# A nanobody against a Lactococcus DUF1125 protein

The nanobody covers a surface of the Lactococcus DUF1125 domain-containing protein where a strand lies beside helical segments and loops. This patch offers hydrophobic side chains, charged residues and exposed backbone.

Target sequence: MTVESLLKKLDAGINIILKDTHDRTLINFIYRGHTEMFDSAFLNREVNIFRTNCSGTVIVNLEDTKND

Starting nanobody (VHH): EVQLVESGGGLVQPGGSLRLSCAASGFSSYDIETIHWVRRAPGKGEELVARIRLDNGDTYYADSVKGRFTISADISKNTAYLQMNSLRVEDTAVYYCARTAYYYTSSGHPLVSLHWGQGTLVTVSS

Here is the predicted structure of the unmutated complex.
């Protein structure tokens, strides 16, 4: 699934952390329901795995891309 | 530290005009920057109103504001503007500016930042 697909399934107000395959943080933000704020290259990245922590933060590890 | 400060909100009659400003400070460096305006009407969700990509000037407008609102930027002042004309009662909202930016480390991996302003209230009422 893509980052865009995942975000569209989440409620606004959730804290989200996206990470690359090396567990480096790409962005840490509060999702306010506006996927269109990000460029398409970012939104089209494939999700490897995601989980929630005890605070309700959604933590997403992305798959590598050829350009990553 | 990046800070965004909105200003220019206030009370205006229907058919009137306002210009909102979004002043940015505390930037270090980046490759691609986009400024967004988002509004939240009382008791409603948020709507992306407009955005401008600063490196190429590409703009987007929500259908609800096309032809009435114009987004612009003065890069020398690190300020974006939203010119709002022909205002309607349904334009009443808190208007937030936001900045997304993409920049690359020496390893070539892009970092993304997202920052929000505090919001400025626009009231359109007779």
């Amino acid at each position: 699934m893509t980052v865009e697909s995942l975000l569209k399934k989440l409620d606004a107000g959730i804290n989200i952390i996206l990470k690359d395959t090396h567990d480096r943080t790409l962005i840490n933000f509060i999702y306010r329901g506006h996927t269109e704020m990000f460029d398409s290259a970012f939104l089209n990245r494939e999700v490897n795995i995601f989980r929630t922590n005890c605070s309700g933060t959604v933590i997403v590890n992305l798959e590598d891309t050829k350009n990553d | 530290e990046v800070q965004l400060v909105e200003s220019g909100g206030g009370l205006v009659q229907p058919g009137g005009s306002l210009r909102l400003s979004c002043a940015a400070s505390g930037f270090s460096s980046y490759d691609i920057e986009t400024i967004h305006w988002v509004r939240r009407a009382p008791g409603k969700g948020e709507e992306l109103v407009a955005r401008i990509r600063l490196d190429n000037g590409d703009t987007y407008y929500a259908d609800s504001v096309k032809g009435r609102f114009t987004i612009s930027a003065d890069i020398s002042k690190n300020t974006a503007y939203l010119q709002m004309n022909s205002l309607r009662v349904e334009d009443t909202a808190v208007y937030y500016c936001a900045r997304t930016a993409y920049y690359y480390t020496s390893s070539g991996h892009p970092l993304v930042s997202l920052h929000w302003g505090q919001g400025t209230l626009v009231t359109v009422s007779s």

All structures and binding outcomes here are computer predictions, not measurements. Residues are numbered sequentially along each chain, without an antibody numbering scheme. Each round modifies the current lead, meaning the best design so far.

## Round 1: R51Y

Binder Arg51, in CDR2, hydrogen-bonds to the backbone of target Glu36. With tyrosine here, is the nanobody expected to keep, gain or lose binding?

Result: It is expected to lose a great deal, and Arg51 stays. The variant cannot be placed reliably on the target. A rigid ring may fit poorly where a flexible side chain reached the backbone.

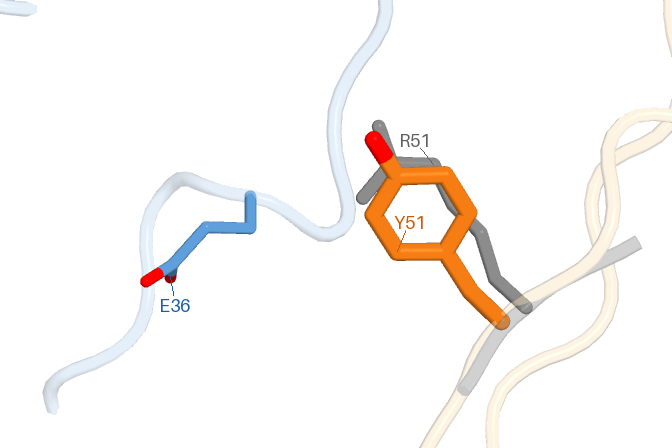
R51Y beside target Glu36, with the old side chain gray, the new one orange and the target blue. Only one of the repeated predictions is pictured each time, with dashes for its possible hydrogen bonds; the description keeps to bonds found in a majority of the models.

## Round 2: H109E/L114I

In the binder's CDR3, His109 touches and hydrogen-bonds to target Asp68, while Leu114 rests on target Phe29. After H109E/L114I, does the nanobody bind more or less avidly?

Result: Less avidly, by prediction, so neither substitution is kept. No dependable complex emerges. Glutamate might repel Asp68, or isoleucine's branching might suit Phe29 less well, but the two effects cannot be separated.

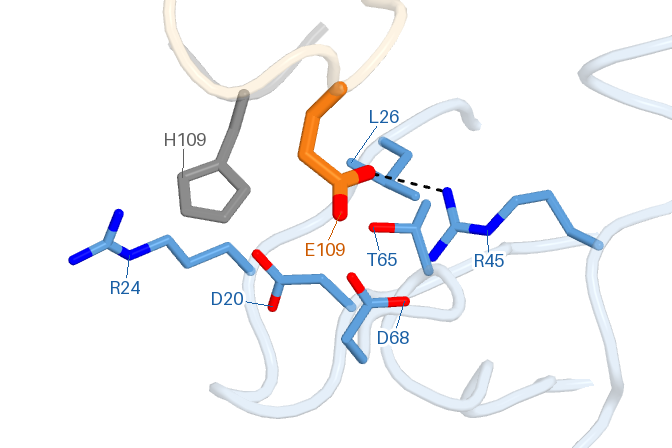
H109E among target residues including Arg24, Leu26 and Asp68.

## Round 3: L114G

Glycine removes the side chain that binder Leu114 lays against target Phe29. Is this variant at least as good as the current lead?

Result: No, its predicted binding falls far short, and Leu114 stays. The bound arrangement is uncertain. Lost hydrophobic packing is a likely cause, perhaps together with a more flexible CDR3 backbone.

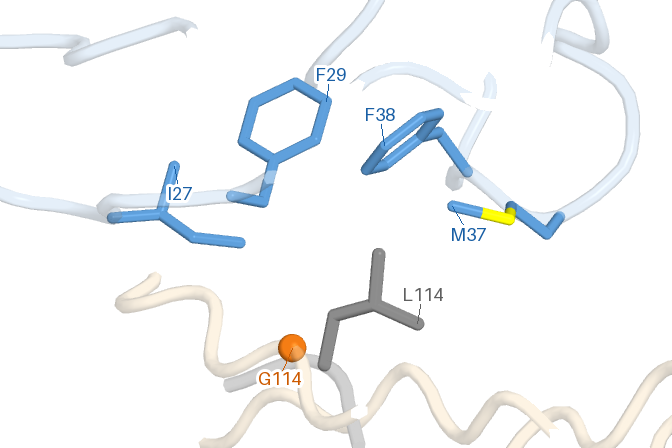
L114G with target Ile27, Phe29, Met37 and Phe38.

## Round 4: S113T/L114D

Binder Ser113 only grazes target Ile27, next to the contact between binder Leu114 and target Phe29. What effect do threonine and aspartate at these CDR3 positions have on affinity?

Result: Predicted affinity drops sharply, and the pair is discarded. There is no trustworthy structure to inspect. Burying a carboxylate beside Phe29 would probably be costly, although the threonine may also contribute.

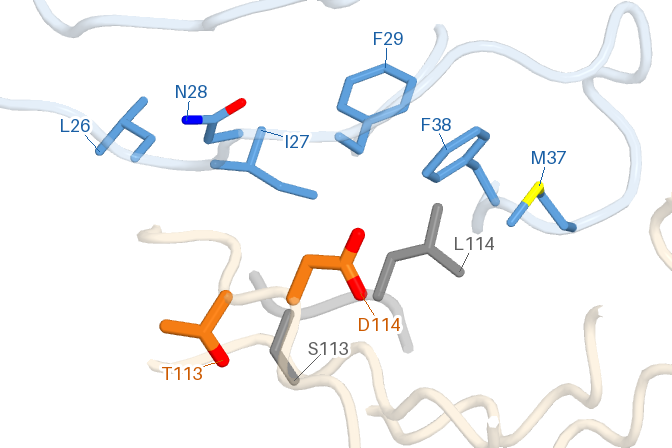
S113T/L114D with target residues including Ile27, Phe29 and Met37.

## Round 5: R51K/Y102W

Binder Arg51 bonds to the backbone of target Glu36. Binder Tyr102, in CDR3, lies against target Asp39 and Phe42 and hydrogen-bonds to the Asp39 backbone. How would you characterise binding with lysine and tryptophan in their places?

Result: Predicted binding is essentially unchanged, and the current lead stands. Lys51 keeps the backbone bond. Trp102 still touches Asp39 but loses the hydrogen bond and the Phe42 contact, and binder Thr100 stops packing against target Met37. Retaining a flexible cation and an aromatic ring may be why the pair is tolerated.

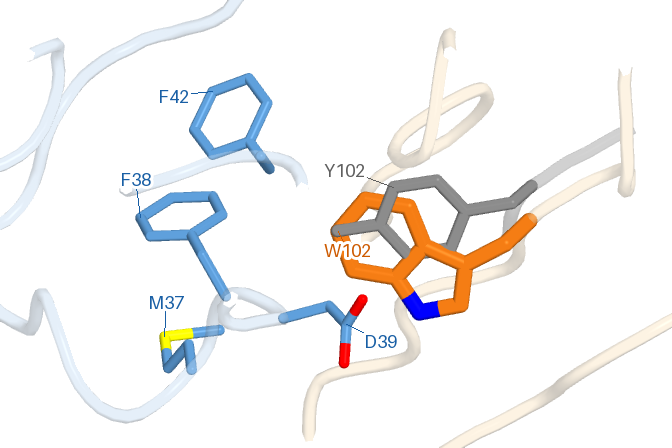
Y102W with target Met37, Phe38, Asp39 and Phe42.

## Round 6: S28T

Binder Ser28, in CDR1, makes no lasting contact with the target. Should threonine be expected to keep, gain or lose binding?

Result: It is predicted to keep it, and the substitution is not adopted. Thr28 also stays clear of the target, so its extra methyl group probably has nothing to engage.

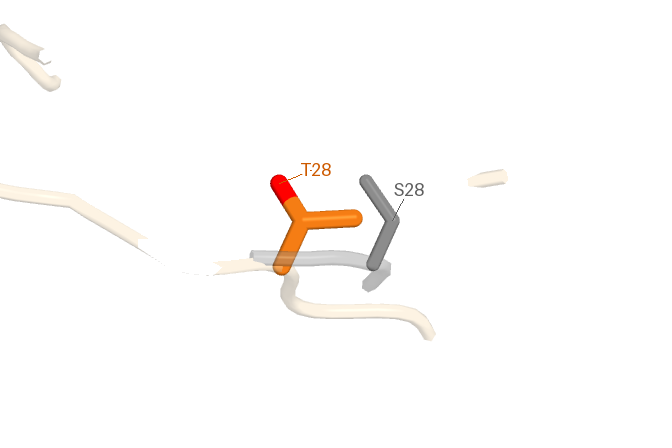
S28T, with no target residue near enough to be drawn.

## Round 7: I32K

Binder Ile32, also in CDR1, has no consistent partner on the target. With a positively charged lysine here, does the nanobody bind more or less avidly?

Result: More avidly, according to the prediction, and I32K joins the current lead. Lys32 has no stable target contact either, although binder Leu111 now packs against target Leu26. The contacts do not directly explain the gain.

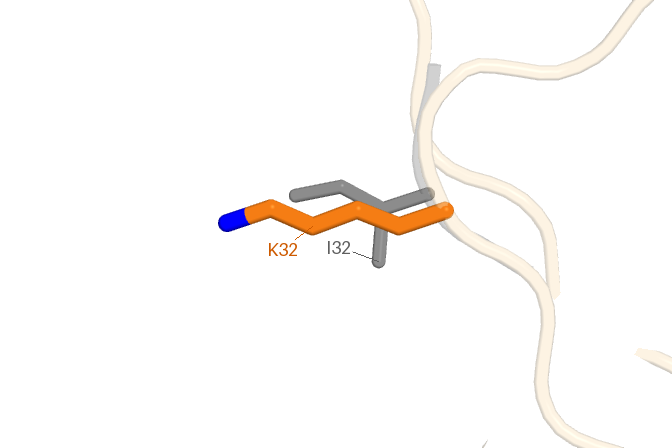
I32K, with no target residue close enough to appear.

## Round 8: T34L/V112I

Binder Thr34, in CDR1, does not regularly touch the target. Binder Val112, in CDR3, shares a backbone-to-backbone hydrogen bond with target Leu26 and nestles against Ile27, Phe38 and Phe42. Does T34L/V112I at least match the current lead?

Result: Yes, it surpasses it in predicted binding, and both substitutions are carried forward. Leu34 reaches target Phe38 and Asp39, while Ile112 keeps the valine's contacts. Binder Lys32 now touches Asp39 and forms a salt bridge with it. Binder Arg51 regains its bond to the target Glu36 backbone, which had lapsed in the previous lead. Fuller hydrophobic coverage around Phe38 plausibly helps, but neither substitution can be credited alone.

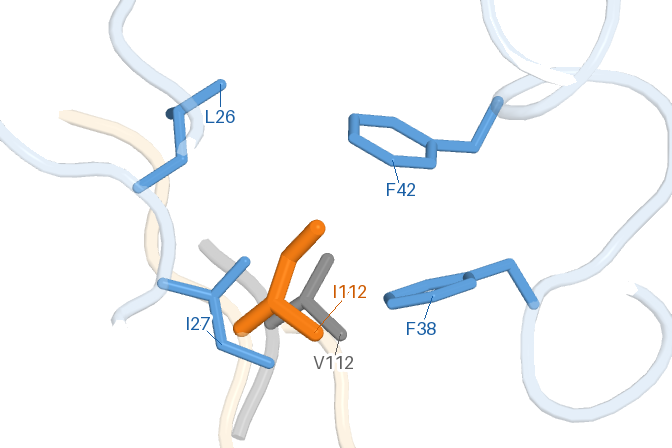
V112I with target Leu26, Ile27, Phe38 and Phe42.

## Round 9: T100S/Y102I

In CDR3, binder Thr100 hydrogen-bonds to the backbone of target Met37. Binder Tyr102 now bonds to both the backbone and side chain of target Asp39, while packing against it and Phe42. How does T100S/Y102I affect affinity?

Result: Computed affinity decreases greatly, so the current lead is retained. The variant has no well-defined binding position. Isoleucine lacks tyrosine's ring and hydroxyl, and serine lacks threonine's methyl group, so either loss could matter.

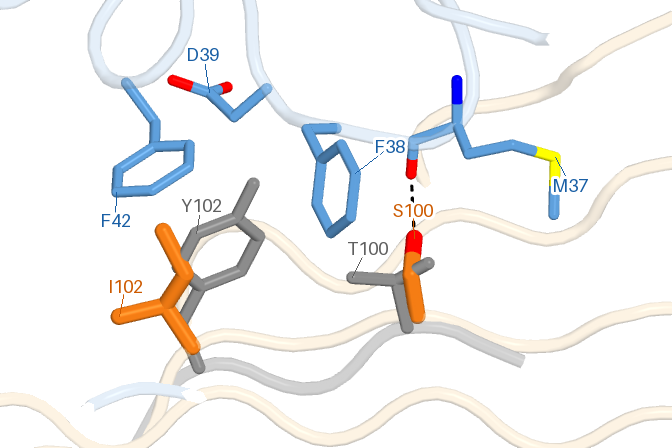
T100S/Y102I with target Met37, Phe38, Asp39 and Phe42.

## Round 10: L34E/S113D

Binder Leu34 sits against target Phe38 and Asp39, and binder Ser113 brushes target Ile27. How would you describe binding when both become acidic?

Result: Predicted binding is severely impaired, and the pair is dropped. Neither new residue holds a target contact. The binder also loses Lys32's packing against Asp39, Tyr102's bond to that side chain and Thr100's bond to the target Met37 backbone. Glutamate probably makes a poor neighbour for Phe38 and acidic Asp39, though binder Asp113 may share the blame.

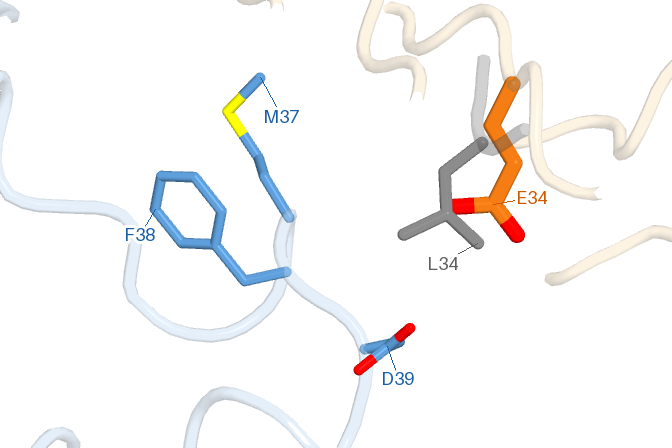
L34E with target Met37, Phe38 and Asp39.

## Round 11: S28T

Binder Ser28 still lacks a target partner, but CDR1 now carries Lys32 and Leu34. In this setting, is threonine expected to keep, gain or lose binding?

Result: It is expected to keep it, and Ser28 remains. Thr28 again forms no persistent contact, which suggests that this position lies outside the interface.

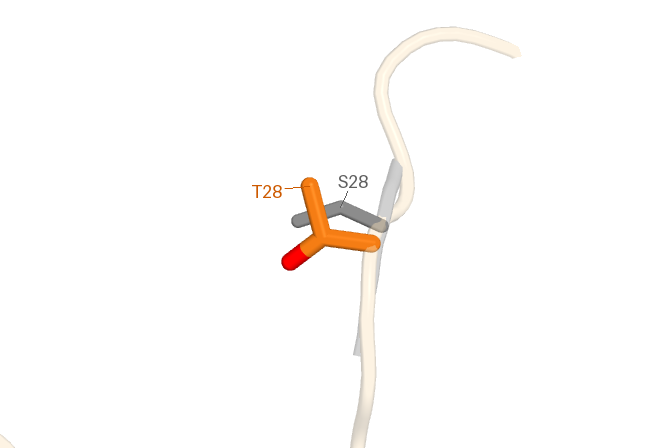
S28T in CDR1, with no target residue within drawing range.

## Round 12: N56T/D58A

Binder Asn56 and Asp58 lie in CDR2, and neither engages the target steadily. After N56T/D58A, which removes a negative charge, does the nanobody bind more or less avidly?

Result: Apparently neither, as modelled binding looks unchanged, and the current lead stays. Thr56 and Ala58 also lack regular contacts, which probably accounts for the tolerance.

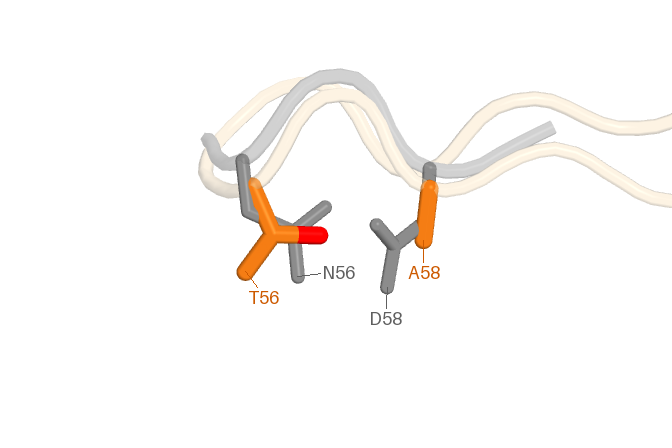
N56T/D58A, with no target residue near enough to show.

## Round 13: A98L/L114I

Binder Ala98, at the base of CDR3, makes only marginal contact with target Met37, and binder Leu114 leans on target Phe29. Does A98L/L114I clear the bar set by the current lead?

Result: No, predicted binding falls far below it, and both substitutions are rejected. No reliable complex is found. Leu98 may crowd Met37. L114I also appears in the weaker variant of round 2, but neither round isolates it.

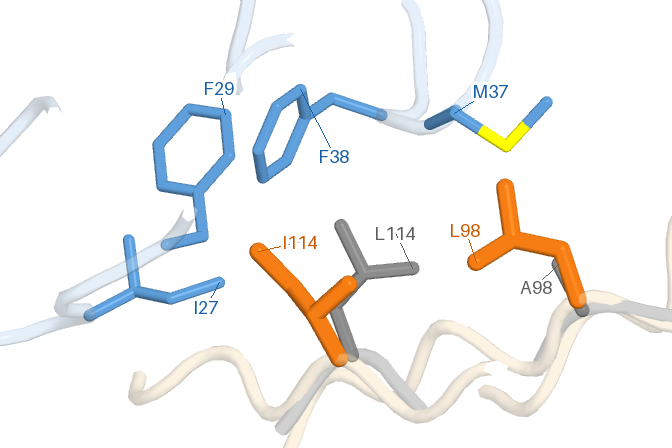
A98L/L114I laid onto the earlier design's pose, with target Ile27, Phe29, Met37 and Phe38.

## Round 14: R51Q/Y102R

Binder Arg51 bonds to the target Glu36 backbone, while binder Tyr102 bonds to target Asp39 and lies against it and Phe42. What happens to affinity with glutamine and arginine in their places?

Result: Predicted affinity falls steeply, leaving the current lead in place. The new contacts cannot be assigned with confidence. Unlike the pair in round 5, this one removes both the charge at 51 and the ring at 102, and either could explain the difference.

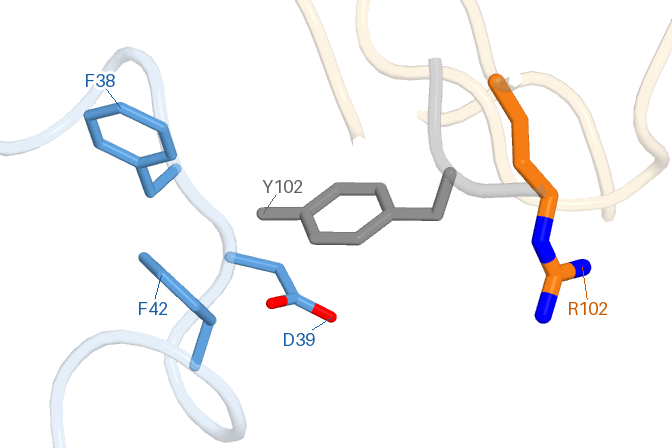
Y102R laid onto the earlier design's pose, with target Phe38, Asp39 and Phe42.

## Round 15: T105D/L111R

In CDR3, binder Thr105 has no settled target contact, and binder Leu111 rests against target Leu26. How would you characterise binding after T105D/L111R?

Result: Predicted binding improves, and both substitutions enter the current lead. Arg111 trades the Leu26 packing for a hydrogen bond to the backbone of target Thr25, while Asp105 finds no steady partner. The new bond is a plausible source of the gain, though an indirect effect of Asp105 cannot be excluded.

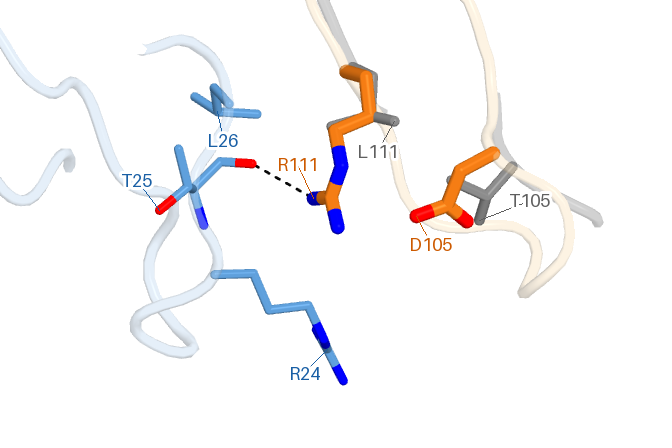
T105D/L111R with target Arg24, Thr25 and Leu26.

## Round 16: S113G

Binder Ser113 makes only glancing contact with target Ile27. With its side chain removed, is the nanobody likely to keep, gain or lose binding?

Result: It is predicted to keep it, and Ser113 is retained. Gly113 holds no target contact, while neighbouring Leu114 gains packing against Ile27. The serine side chain seems to contribute little.

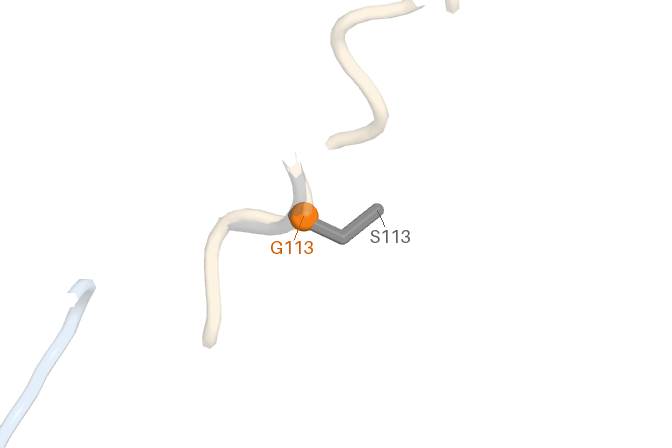
S113G, with no target residue close enough to include.

## Round 17: T100M/I112R

Binder Thr100 touches target Met37 and bonds to its backbone. Binder Ile112 pairs with the backbone of target Leu26 and sits among Ile27, Phe38 and Phe42. After T100M/I112R, does the nanobody bind more or less avidly?

Result: Far less avidly, by prediction, and the pair is not kept. Met100 gives up Met37 for Ile27 and Phe38. Arg112 keeps the backbone bond and its contacts with Ile27 and Phe42, but leaves Phe38 and forms a salt bridge with target Asp39. Asp39 in turn loses its salt bridge to binder Lys32, its packing with Leu34 and its backbone bond to Tyr102. The new salt bridge may displace a more valuable network, although methionine's lost hydrogen bond could also count.

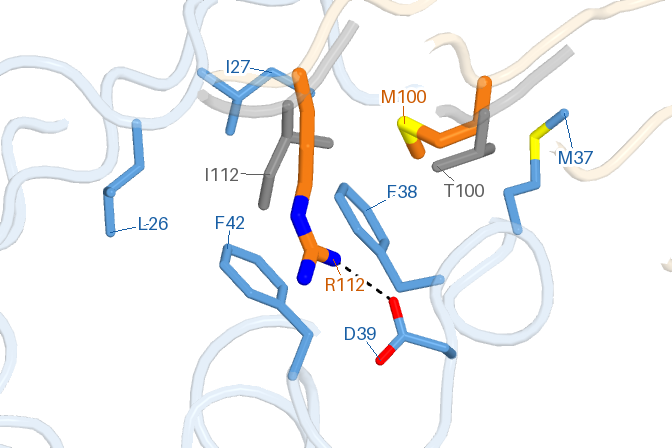
T100M/I112R with target Leu26, Ile27, Met37, Phe38, Asp39 and Phe42.

## The final design

The best design comes from round 15 and carries I32K/T34L/T105D/L111R/V112I. Its predicted binding is far better than that of the starting nanobody, and its interface is modelled with confidence.

Final sequence: EVQLVESGGGLVQPGGSLRLSCAASGFSSYDKELIHWVRRAPGKGEELVARIRLDNGDTYYADSVKGRFTISADISKNTAYLQMNSLRVEDTAVYYCARTAYYYDSSGHPRISLHWGQGTLVTVSS

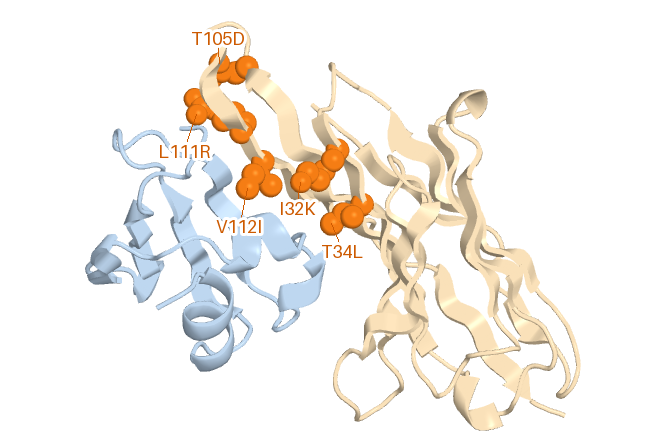
The final complex, with the target pale blue, the binder pale orange and the side chains that differ from the start as orange spheres.

## What this target wants from a binder

The predictions favor hydrophobic cover over target Ile27, Phe29, Met37, Phe38 and Phe42, supplied by binder Leu34, Ile112 and Leu114. The evidence is most direct for Leu114, where removing the side chain is enough to cause a large predicted loss.

Around this core, they favor hydrogen bonds to the target backbone. These come from arginine or lysine at binder position 51, Thr100, Tyr102, Arg111 and the backbone of Ile112. Tryptophan at 102 is tolerated alongside Lys51. Target Asp39 appears well served by binder Lys32, Leu34 and Tyr102 together. Binder His36, Glu46, Leu48, Pro110 and Trp116 also line the interface, but their preferences are untested.

The predictions argue against glycine at binder position 114 and tyrosine at 51. Paired substitutions also suggest avoiding charge at 34, 112 or 114, extra bulk at 98 or 100, and non-aromatic residues at 102. The changes tried at 28, 56 and 58, and glycine at 113, make little predicted difference.